The target is the lambda repressor-like protein PtxR from Gammaproteobacteria.

Target sequence: MSQNIFELFTDDPVEFNMKHLKAQLFMVLITLIRQKGWNQATAAHELSITKPRMSNLFKGYLDKFSIDALLHMLVRIGYKVDADFDPENKALPLVINLKKAML

Starting minibinder sequence: SEEREKMIKALERFINSKAGDIKFYTFNLRELPLDEKDRKKHKKEIEESIELIKIAVKELIKLL

Predicted starting complex, target first:
Amino acid sequence: MSQNIFELFTDDPVEFNMKHLKAQLFMVLITLIRQKGWNQATAAHELSITKPRMSNLFKGYLDKFSIDALLHMLVRIGYKVDADFDPENKALPLVINLKKAML
Amino acid sequence: SEEREKMIKALERFINSKAGDIKFYTFNLRELPLDEKDRKKHKKEIEESIELIKIAVKELIKLL
Repeated sequence: MSQNIFELFTDDPVEFNMKHLKAQLFMVLITLIRQKGWNQATAAHELSITKPRMSNLFKGYLDKFSIDALLHMLVRIGYKVDADFDPENKALPLVINLKKAML
Repeated sequence: SEEREKMIKALERFINSKAGDIKFYTFNLRELPLDEKDRKKHKKEIEESIELIKIAVKELIKLL
């Protein structure tokens, strides 16, 4: 009777955390693209990806993108990704920062 | 018990996963130039996620 519902709860914790990270990077990337005021054609050119691939991004087809691809686009848009590691901070030993590369 | 605690944690992770899905689909509806077909699909995914959260919460309450 309730066995079907427990099949729904078999999510892999690793897969969940990776999906969560990918969605967060995606939302940041879209926000930054919109802040630039680019249409899809301009964004595709500036980010050095094909127009069909940019269309997939703007359709929210997250499964078509790897975390690696999203990070590449973030770097191309002018941001850098830094990791701050402090093993003595037991509550927050690692912080990943996305910062604008200022001139 | 250890089995009960494992199920509680699994239900909590599932609920968090579905809440994250709702946040993602909501972001897309607000920020992406979706056509009517994709908008309808996203709204449907949100409603389905809500129903799954309701089911998971009911099971969680039984264990608490």

All structures and effects on binding are computed rather than measured, with each outcome reflecting how a structure prediction model scores the interface.

The first candidate makes the replacement N28L in the binder's first helix, where asparagine only grazes target F26 and G60. It is superior by the score and becomes the best design so far. Leucine settles against target G60, probably because a nonpolar side chain suits this spot better than an amide.

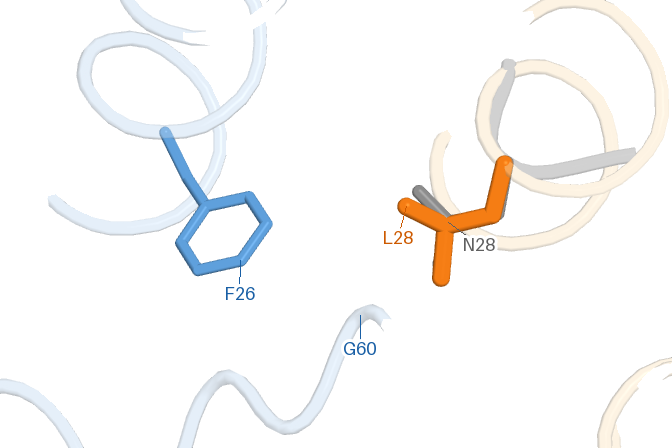
N28L beside target F26 and G60, with the old side chain gray, the new one orange and target residues blue. Only one of the repeated predictions is pictured each time, with dashes for its possible hydrogen bonds; the text goes by what most predictions agree on, which may be fewer bonds.

The next candidate combines A10S and R30E in the first helix. A10 rests on target F6, while R30 has no lasting target contact. The score is essentially unchanged, and neither replacement is kept. Neither new residue engages the target, and binder R13 leaves target P13, apparently at little cost.

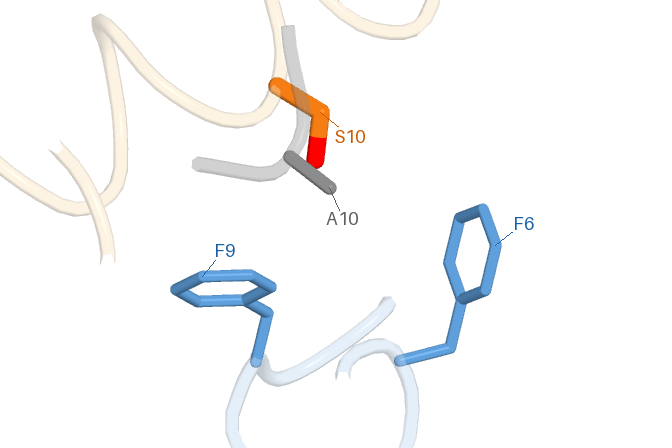
A10S with target F6 and F9.

K6Q, N16Y, D38Y and I55V span both helices. K6 grazes target F6, N16 meets target F16, D38 touches target K59 and hydrogen-bonds to target Y61, and I55 lies against target F9. This candidate is inferior by the score to the best design so far. Y16 retains its contact, but Q6 and V55 are disengaged, and Y38 touches only target Y61, without the hydrogen bond. Losing that bond or shortening residue 55 could explain the decline.

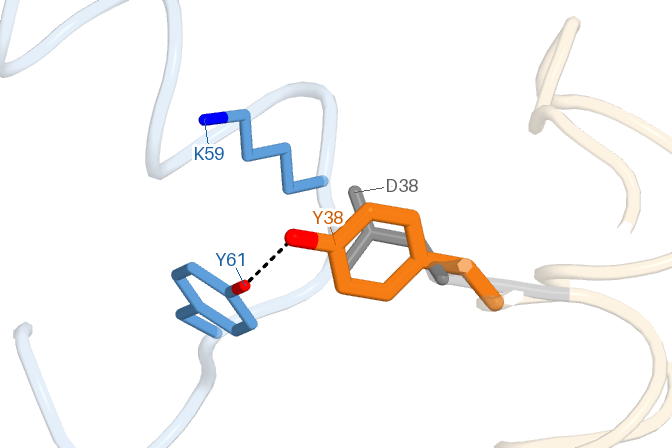
D38Y with target K59 and Y61.

E59M alters a second-helix glutamate that brushes target I5 and F9. The candidate scores about level, so E59 stays. Methionine lies against target I5, F6 and F9, while binder I55 shifts from target F9 to I5. Added nonpolar contact evidently need not improve a design.

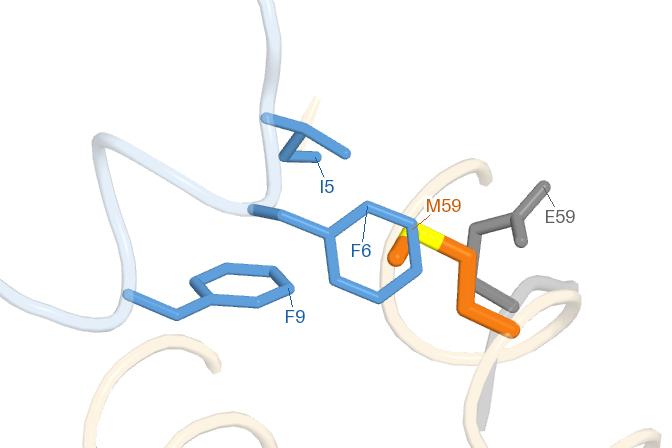
E59M with target I5, F6 and F9.

A10L and L34A change the alanine on target F6 and a loop leucine on target K59. By the score, the pair is inferior. L10 reaches target F9, but both A34 and binder D38 lose touch with target K59. The weakened loop region may be responsible, although the bulkier residue 10 cannot be excluded.

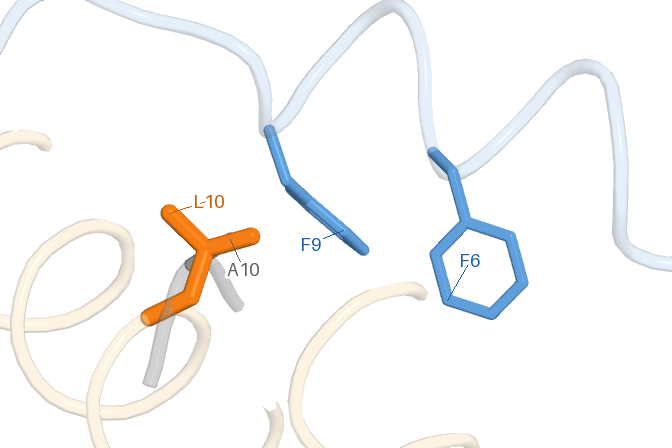
A10L with target F6 and F9.

M7K, A10S, S17H and I55M come together. M7 and A10 touch target F6, S17 touches target F16, and I55 touches target F9. The candidate proves superior by the score, and all four replacements carry forward. K7 disengages, S10 hydrogen-bonds to target D11, H17 spans target F16 and K19, and M55 spans target I5 and F9. Binder R13 also gains a salt bridge to target D11. The polar pairing and longer side chains plausibly help, although A10S brought no gain in its earlier setting.

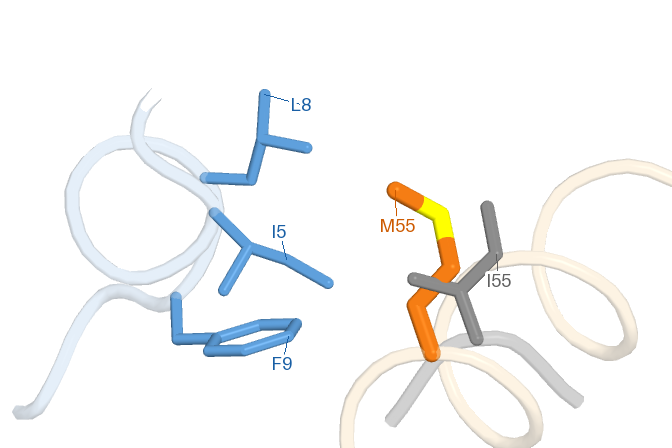
I55M with target I5, L8 and F9.

Another candidate carries L11F, F14L, D21E and F24N along the first helix. L11 touches target F6 and F9, F14 touches target F9, D21 has no steady partner, and F24 nestles among target A23, F26, M27 and L62. The result is inferior by the score. F11 and L14 still find nonpolar partners and E21 finds none, while N24 retains only target A23. A small amide probably cannot cover this hydrophobic patch as the ring does, though its effect is not isolated.

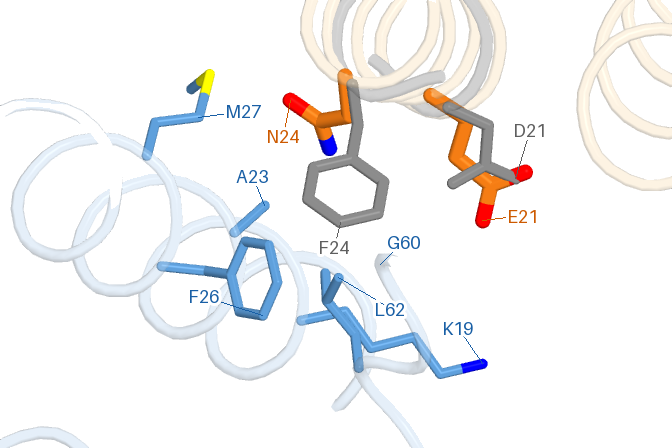
F24N and D21E with target K19, A23, F26, M27, G60 and L62.

L28N, L32Y, A56S and E59W involve both ends of the interface. L28 now contacts target F26 and G60, and loop residue L32 contacts target I30 and F58. A56 sits on target F9, and E59 on target I5, F6 and F9. This combination is far inferior by the score. Y32 keeps the leucine's partners and W59 meets target N4, I5 and F6, but N28 and S56 hardly reach the target. Undoing the favorable N28L likely contributes, as may the binder's lost packing at target K59 and Y61.

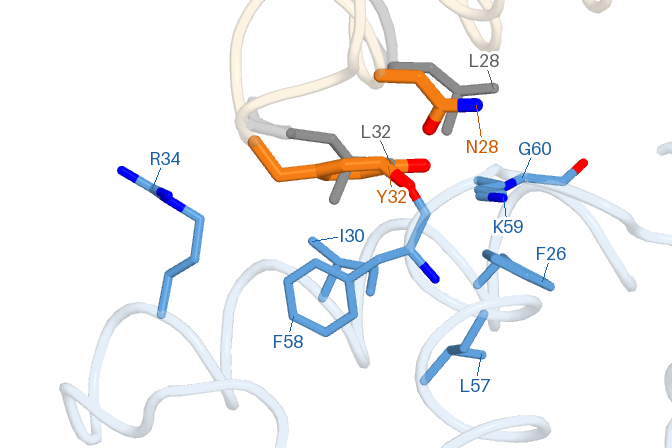
L32Y and L28N with target F26, I30, R34, L57, F58, K59 and G60.

H17S and M55I restore two starting residues, replacing the histidine on target F16 and K19 and the methionine on target I5 and F9. The score marks the candidate as inferior. S17 only skims target F16, and I55 touches target M1 and I5 but not F9. At least one of the longer side chains therefore seems useful, perhaps for its reach.

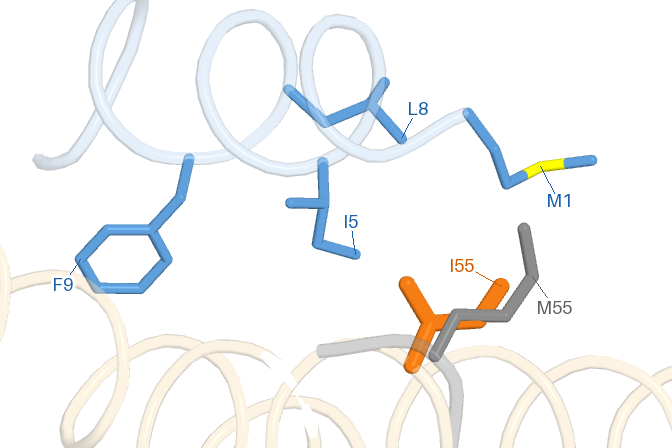
M55I with target M1, I5, L8 and F9.

D21M and I46V change one residue in each helix, neither in steady contact with the target. Superior by the score, this candidate becomes the best design so far. M21 lies against target K19, binder F14 gains target T10, and V46 stays out of contact. Methionine may suit the hydrocarbon stem of the lysine, though I46V could contribute indirectly.

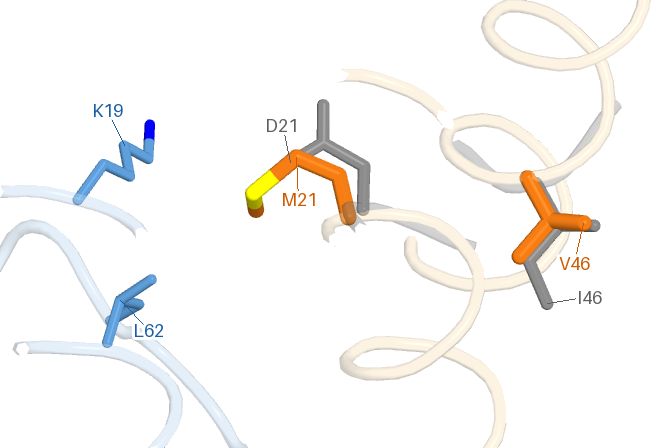
D21M and I46V with target K19 and L62.

K9R and V57S also alter one position per helix, both without lasting target contacts. The score holds about steady, and the pair is set aside. Neither new side chain engages the target, which probably explains the indifference.

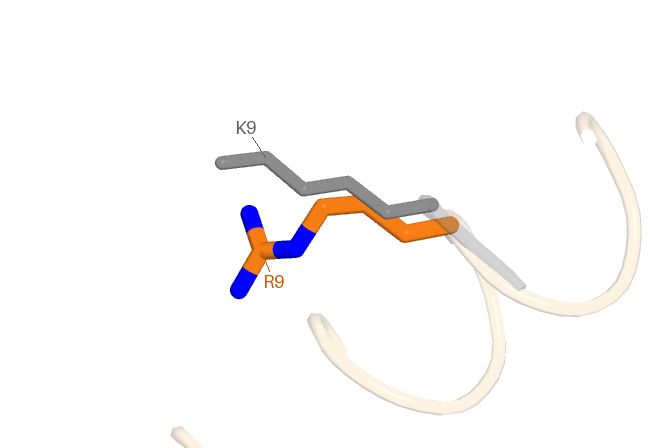
K9R, with no target residue close enough to draw.

E12I, S49N and I61K replace other helical residues that lack target partners. The candidate is comparable by the score and is not adopted. The new residues remain unengaged, and some lost packing by binder F14 and M55 appears tolerable.

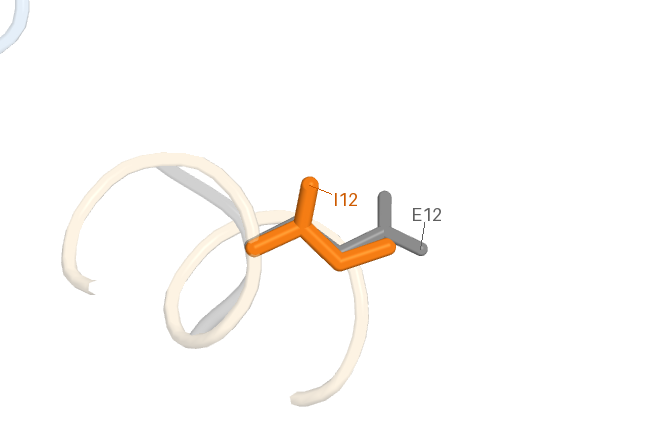
E12I, with no target residue within drawing range.

Next come S10Y, H42R, L52I and E59R. S10 hydrogen-bonds to target D11. In the second helix, H42 hydrogen-bonds to the backbone of target K59, L52 skims target L8 and F9, and E59 rests on target I5, F6 and F9. By the score, this candidate is greatly inferior. Y10 and R42 broaden their contacts, I52 meets target L8, and R59 loses target F6. Binder R13, however, loses its salt bridge to target D11 and its contact with target F16. The bulky tyrosine may displace R13, but the other replacements could share the blame.

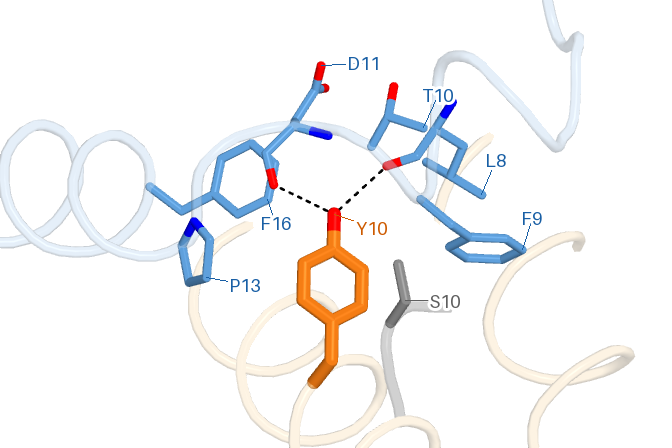
S10Y with target L8, F9, T10, D11, P13 and F16.

K23G, R30E and V57S affect helical positions that currently have no steady target contact. The combination is superior by the score, and all three carry forward. None of the new residues engages the target, and binder L28 loses target F26, so the contacts do not explain the gain. R30E and V57S each appeared in a neutral candidate, which points toward K23G without isolating it.

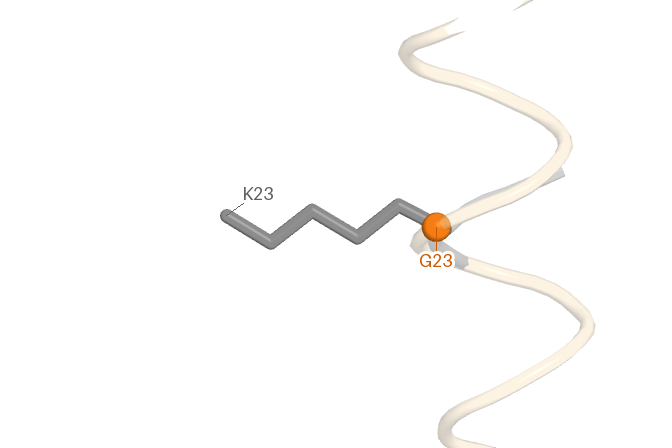
K23G, with no target residue near enough to show.

L52F enlarges the second-helix leucine that lightly touches target L8 and F9. The score barely moves, and L52 stays. The ring sits more fully against both residues, suggesting that extra packing here adds little.

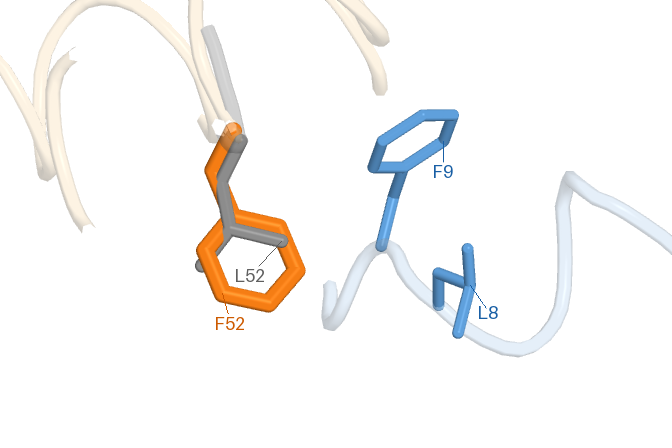
L52F with target L8 and F9.

L52E and M55D put acids in place of that same leucine and the methionine on target I5 and F9. The pair is inferior by the score. E52 grazes target F9, and D55 keeps that partner but loses target I5. Carboxylates are costly to remove from water, so they probably suit this nonpolar surface poorly.

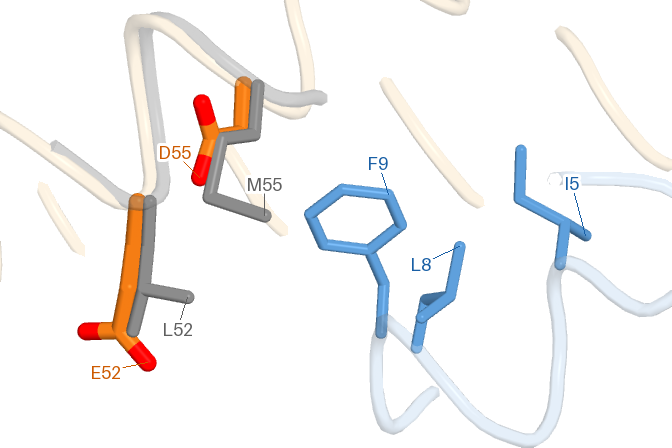
M55D and L52E with target I5, L8 and F9.

F27K replaces a first-helix ring lying on target M27 and I30. This candidate is inferior by the score to the best design so far. Lysine retains target M27 but loses I30, and new contacts by binder L28 and H42 do not compensate. As a lone replacement, it shows that phenylalanine is preferred over lysine here, probably for its broad hydrophobic face.

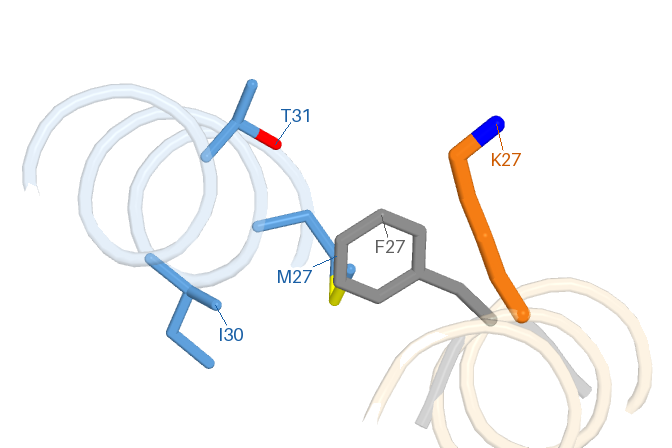
F27K with target M27, I30 and T31.

The best design overall carries M7K, A10S, S17H, D21M, K23G, N28L, R30E, I46V, I55M and V57S. It is far superior to the start by the score, and its interface is predicted with confidence.

Final sequence: SEEREKKIKSLERFINHKAGMIGFYTFLLEELPLDEKDRKKHKKEVEESIELIKMASKELIKLL

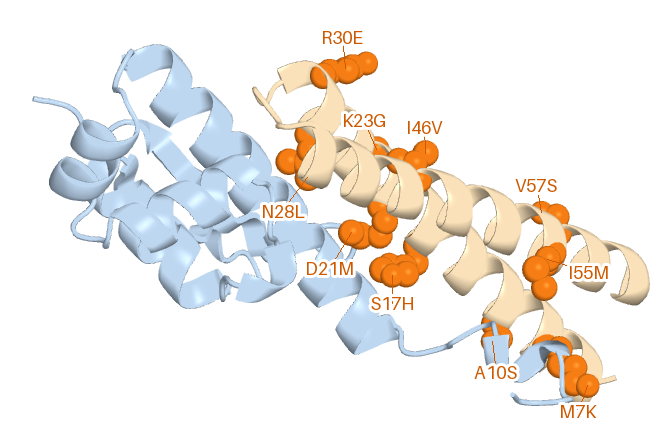
The final complex, with the target pale blue, the binder pale orange and side chains that differ from the start as orange spheres.

The predictions favor a binder that covers two hydrophobic patches on PtxR. Target I5, F6 and F9 take binder L11, F14, M55 and A56, with E59 alongside. The patch around target F26, M27, I30 and F58 takes aromatic F24 and F27 and aliphatic L32, with binder L28 on neighboring target G60. The evidence is clearest for leucine at 28 and phenylalanine at 27, each tested alone.

Around these patches, the predictions favor a small polar S10 and a positive R13 facing target D11, and H17 and M21 reaching target K19. Binder L34 supplies nonpolar contact with target K59, while D38 and H42 hydrogen-bond to target Y61 and the K59 backbone. These preferences rest on grouped replacements and are less certain. The candidates argue against lysine at binder position 27 and asparagine at 28 and, more tentatively, against a small polar residue at 24, acids at 52 and 55, and bulk at 10. Extra packing at 52 or 59 alone brings no predicted gain in binding.